Editing an antibody Fv against a Spiroplasma DUF1904 protein

The target is a DUF1904 domain-containing protein from an unclassified Spiroplasma, and the binder is an antibody Fv.

Target sequence: MPIIKFSGTTQKQIEEYSKKVDEICELIVAKKENIFFINQDVDVVRGNGEYSIIVNVEWMSRLDKQQIFADHLKSFFGKEGTTVGVIFYDINEKFYLNGKKVG

Starting Fv: VH: EVQLVQSGAEVKKPGASVKVSCKASGYTFTNYFIHWVRQAPGQGLEWMGRILQSFDYINYAQKFQGRVTMTRDTSISTAYMELSRLRSDDTAVYYCARGWGAYWGQGTLVTVSS VL: QSVLTQPPSVSEAPRQRVTISCSGSSSNIGNFDVHWYQQLPGKAPKLLIYYDDERSAGVSDRFSGSKSGTSASLAISGLQSEDEADYYCAAYDGSTDSGVFGGGTKLTVL

The site spans a helical stretch from Lys19 to Leu27, the loop from Val29 to Glu33, and a second helical stretch from Lys65 to Ser75. Binder residues carry H: or L: for the heavy or light chain, target residues have no prefix, and numbering is sequential along each chain. All structures are computed, and every binding outcome is a prediction drawn from them, not a measurement. Each mutant is built on the best design so far, the incumbent.

For H:Phe33→Leu/H:Ser54→Arg/L:Tyr51→Phe, the predicted outcome is a large loss of affinity. In the incumbent, H:Phe33 lies against Glu23, Glu26 and Leu27, H:Ser54 hydrogen-bonds to Glu23, and L:Tyr51 rests on Lys31. The mutant has no reliable docking, and the blame cannot be divided among its edits.

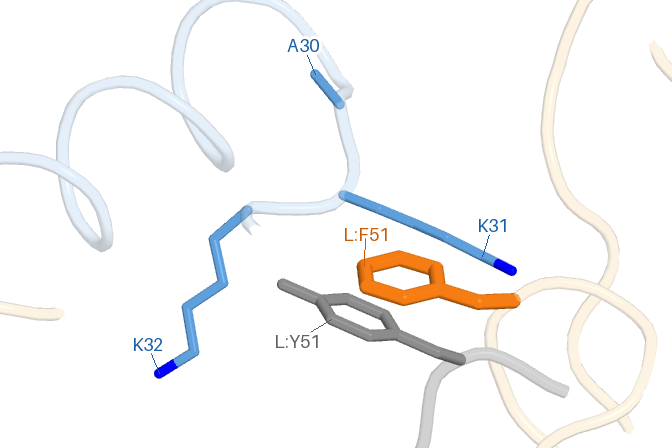
L:Tyr51→Phe near Ala30, Lys31 and Lys32, with the old side chain gray, the new one orange and target residues blue. Throughout, dashed lines are the polar contacts of just the one model drawn; only those that persist from model to model count as bonds in the text.

The binder carrying H:Asn31→Tyr/H:His35→Asn/H:Leu52→His is predicted to fall far short of the incumbent. H:Asn31 normally hydrogen-bonds to Lys20 and the Lys19 backbone, H:His35 bonds to Glu26, and H:Leu52 leans on Glu23. Disturbing so much along one helix may explain why no convincing complex emerges.

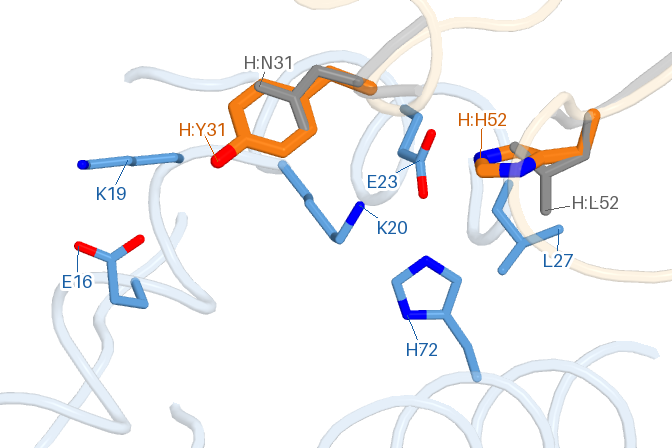
H:Asn31→Tyr and H:Leu52→His laid onto the incumbent's pose, with Lys19, Lys20, Glu23 and Leu27.

With L:Phe32→Tyr, modeled binding is about level with the incumbent. Either ring in this CDR-L1 position sits against Val29, so the hydroxyl seems to add little. Elsewhere, a close approach between the positive charges of H:Arg50 and Lys65 disappears, without evident benefit.

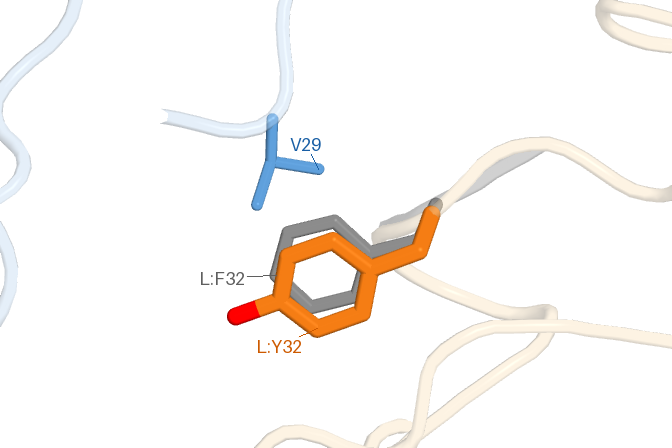
L:Phe32→Tyr beside Val29.

The H:Gln53→Ile form is predicted to perform better and becomes the incumbent. Neither side chain holds a steady contact with the target, so contacts do not explain the gain. A β-branched residue might help set the shape of CDR-H2, but that is conjecture.

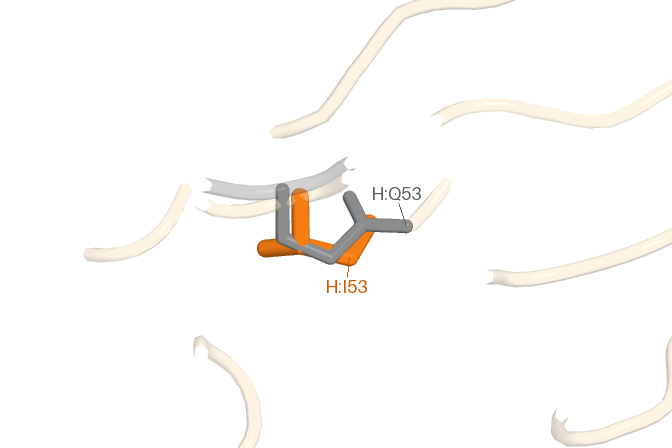
H:Gln53→Ile, with no target residue close enough to draw.

For L:Phe32→Tyr on this new background, the prediction is essentially unchanged affinity. The ring again covers Val29 with or without its hydroxyl, and phenylalanine stays.

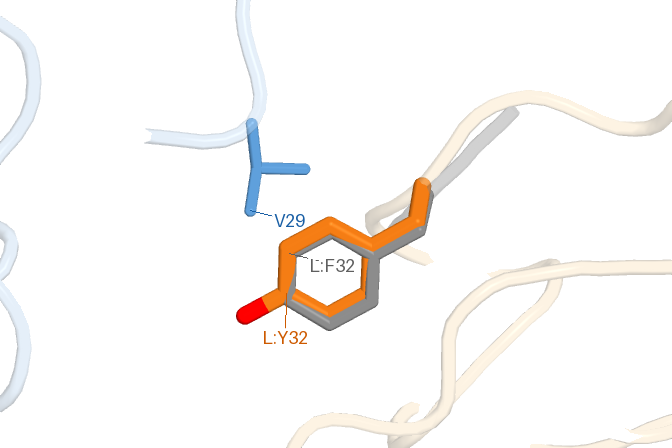
L:Phe32→Tyr and the neighboring Val29.

Carrying H:His35→Tyr/H:Arg50→Glu/H:Leu52→His, the Fv is expected to underperform the incumbent badly. H:His35 and H:Arg50 hold Glu26 by a hydrogen bond and a salt bridge, while H:Leu52 meets Glu23. The mutant cannot be placed with confidence. Facing Glu26 with another acid is a plausible cause, though no edit is isolated here.

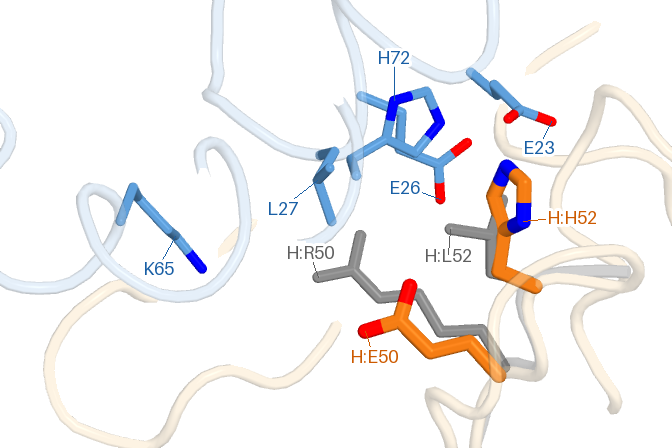
H:Leu52→His and H:Arg50→Glu laid onto the incumbent's pose, with Glu23, Glu26, Leu27 and Lys65.

With L:Asp97→Asn, the computed result is a large loss of binding. The CDR-L3 aspartate forms a salt bridge with Lys65, and without it no dependable pose is found. Asparagine keeps nearly the same shape, which points to the charge as what matters.

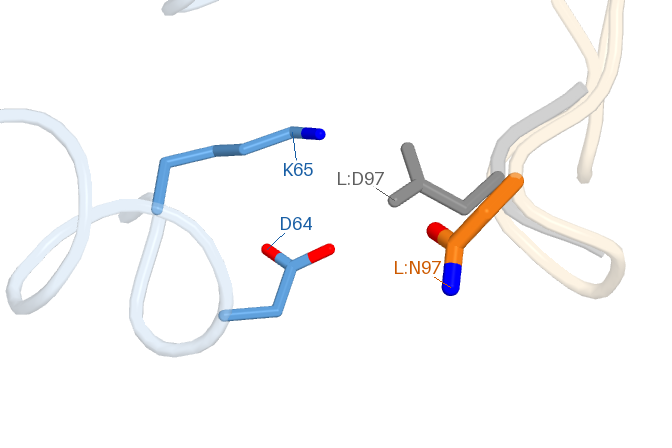
L:Asp97→Asn laid onto the incumbent's pose, near Asp64 and Lys65.

The H:Leu52→Ala form is predicted to perform on a par with the incumbent. Alanine only grazes Glu23, where leucine packed. H:Phe55 trades Asp71 for Leu27, H:Tyr32 loses its backbone hydrogen bond to Glu23, and H:Arg50 no longer crowds Lys65. Leucine's bulk looks dispensable, but the edit is not kept.

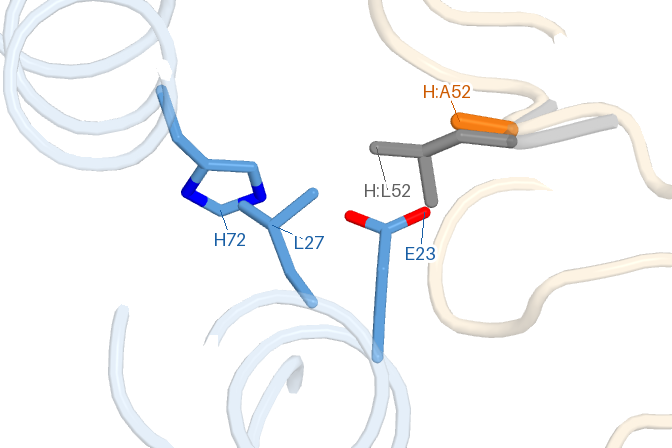
H:Leu52→Ala with Glu23, Leu27 and His72.

For L:Tyr92→Asp, the predicted outcome is a loss of affinity. This CDR-L3 tyrosine both packs against Val29 and hydrogen-bonds to Lys65. Aspartate makes no lasting contact, probably because it is too short and polar to do both jobs. H:His35 and H:Trp100 also stop packing on Glu26.

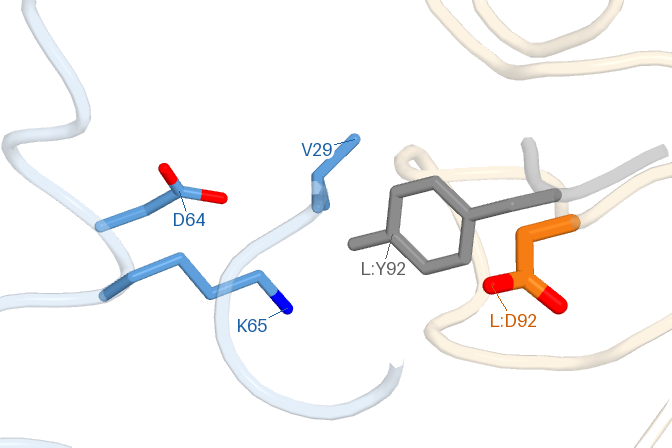
L:Tyr92→Asp with Val29, Asp64 and Lys65.

The binder carrying L:Ser56→Ala is expected to roughly match the incumbent. Neither residue engages the target steadily from this part of CDR-L2, so the hydroxyl has little to contribute. Serine is retained.

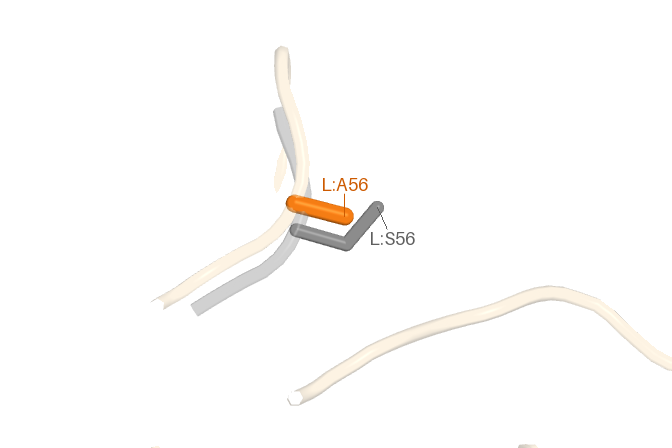
L:Ser56→Ala, with no target residue within drawing range.

With H:Phe55→Tyr, modeled binding falls far below the incumbent's. The CDR-H2 phenylalanine rests on Ile68, Asp71 and Ser75, whereas the mutant yields no trustworthy complex. The added hydroxyl may lack room, or be costly to bury, against this helix.

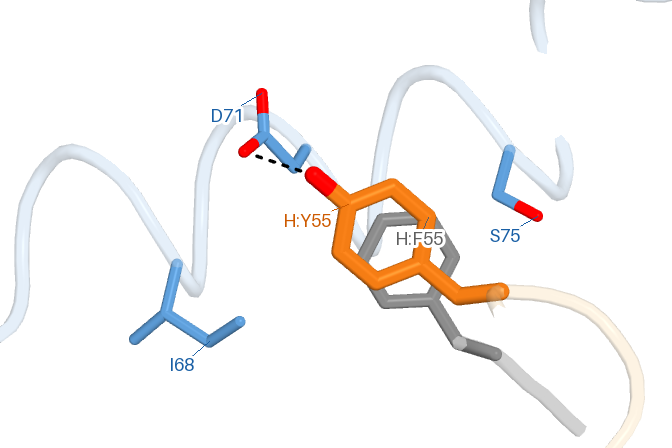
H:Phe55→Tyr with Ile68, Asp71 and Ser75.

The H:Phe33→Gly form is predicted to perform worse than the incumbent. The CDR-H1 ring spans Glu23, Glu26 and Leu27, while glycine scarcely reaches Glu26. H:Leu52 picks up Glu26 and Leu27, and H:Ser54 bonds to Lys20, but H:Tyr32 and H:Trp100 lose their holds on Glu23 and Glu26. The neighbors apparently cannot replace a broad nonpolar face.

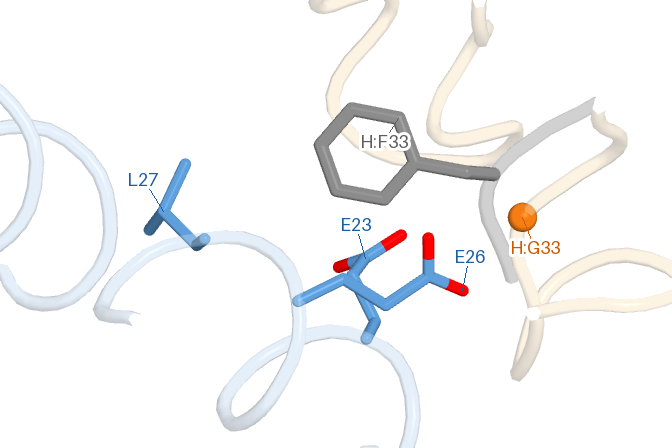
H:Phe33→Gly with Glu23, Glu26 and Leu27.

For H:Arg50→Lys, the prediction is little change in affinity. Lysine preserves the salt bridge to Glu26 and avoids the close approach to Lys65, although H:Trp100 stops packing on Glu26. Either cation seems adequate, and arginine remains.

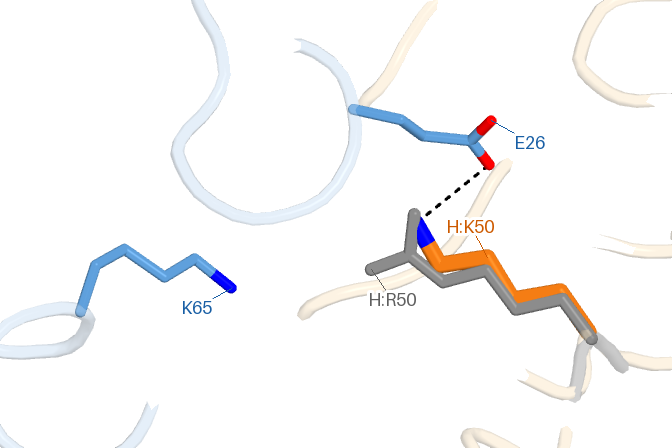
H:Arg50→Lys with Glu26 and Lys65.

Carrying L:Glu54→Lys, the Fv is predicted to outperform the incumbent, and it takes over. The CDR-L2 glutamate sat near Glu33, acid against acid. Lysine only brushes Glu33, so the gain more likely reflects relieved repulsion than a new salt bridge.

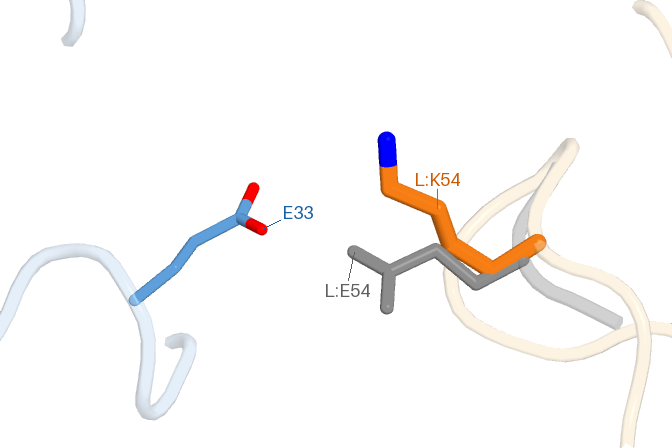
L:Glu54→Lys near Glu33.

With L:Tyr92→Asn, the computed result is a large loss relative to the incumbent. The tyrosine's link between Val29 and Lys65 goes, and the docking becomes uncertain. Since an acid and a neutral amide both fall short, the ring's reach and packing probably matter. Contacts do not explain why asparagine costs so much.

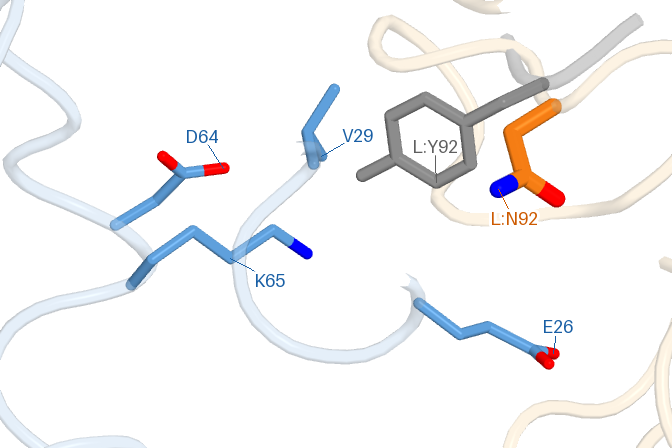
L:Tyr92→Asn with Glu26, Val29, Asp64 and Lys65.

The H:Phe33→Arg form is predicted to perform far worse than the incumbent. Glu23 and Glu26 might seem to invite a cation, yet no credible pose results. As with glycine, the likely trouble is lost nonpolar packing on Leu27 and the glutamates' aliphatic stems, here perhaps compounded by burying a charge.

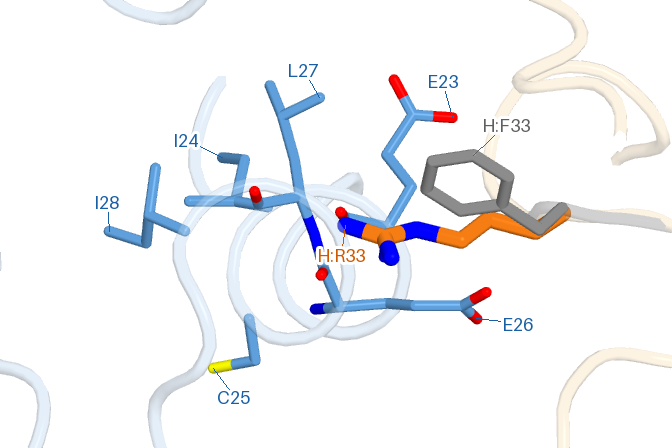
H:Phe33→Arg laid onto the incumbent's pose, with Glu23, Glu26 and Leu27.

For H:Leu52→Ala/H:Phe55→Ile/H:Trp100→Gly, the predicted outcome is a gain of affinity, making this the incumbent. H:Ile55 packs on Leu27, Ile68 and His72, where phenylalanine met Ile68, Asp71 and Ser75. H:Ala52 gives up most of leucine's contact with Glu23, while glycine in CDR-H3, like the tryptophan by this stage, hardly touches Glu26. The backbones of H:Asn31, H:Ile53 and H:Ser54 gain hydrogen bonds to Glu23, and that of H:Tyr32 loses one. Smaller side chains may let the loops settle closer to the helix. H:Leu52→Ala alone was neutral earlier and the others are untested singly, so credit goes to the set.

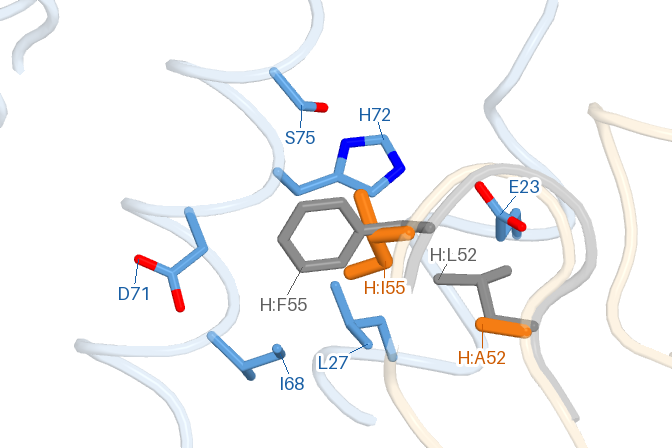
H:Phe55→Ile and H:Leu52→Ala with Glu23, Leu27, Ile68 and His72.

That mutant is the best overall, combining H:Leu52→Ala/H:Gln53→Ile/H:Phe55→Ile/H:Trp100→Gly/L:Glu54→Lys. It is predicted to bind far better than the starting Fv, through a confidently modeled interface.

Final Fv: VH: EVQLVQSGAEVKKPGASVKVSCKASGYTFTNYFIHWVRQAPGQGLEWMGRIAISIDYINYAQKFQGRVTMTRDTSISTAYMELSRLRSDDTAVYYCARGGGAYWGQGTLVTVSS VL: QSVLTQPPSVSEAPRQRVTISCSGSSSNIGNFDVHWYQQLPGKAPKLLIYYDDKRSAGVSDRFSGSKSGTSASLAISGLQSEDEADYYCAAYDGSTDSGVFGGGTKLTVL

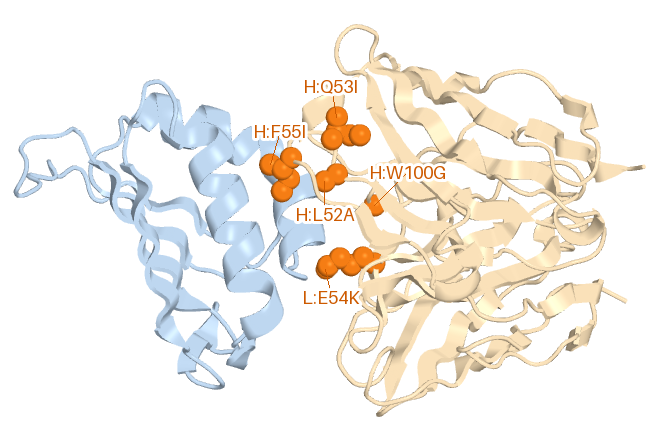
The final complex, target pale blue and binder pale orange, with side chains that differ from the start as orange spheres.

The predictions favor a binder that combines nonpolar packing with matched charges. They favor phenylalanine at H:33 across Glu23, Glu26 and Leu27, tyrosine at L:92 linking Val29 to Lys65, and an acid at L:97 for Lys65. Glu26 is served by arginine or lysine at H:50 together with H:His35, and Val29 accepts phenylalanine or tyrosine at L:32. The best model also keeps H:Asn31 on Lys19 and Lys20, H:Tyr57 on Leu27 and Ile68, and L:Asp33 and L:Tyr51 on Lys31, though none is tested alone.

In CDR-H2 the models prefer isoleucine at H:53 and a nonpolar side chain at H:55, with isoleucine there doing well alongside small residues at H:52 and H:100 as the loop backbone bonds to Glu23. Near Glu33 they prefer lysine to glutamate at L:54. They argue against a hydroxyl on the H:55 ring, glycine or arginine at H:33, short polar residues at L:92, and neutralizing L:Asp97.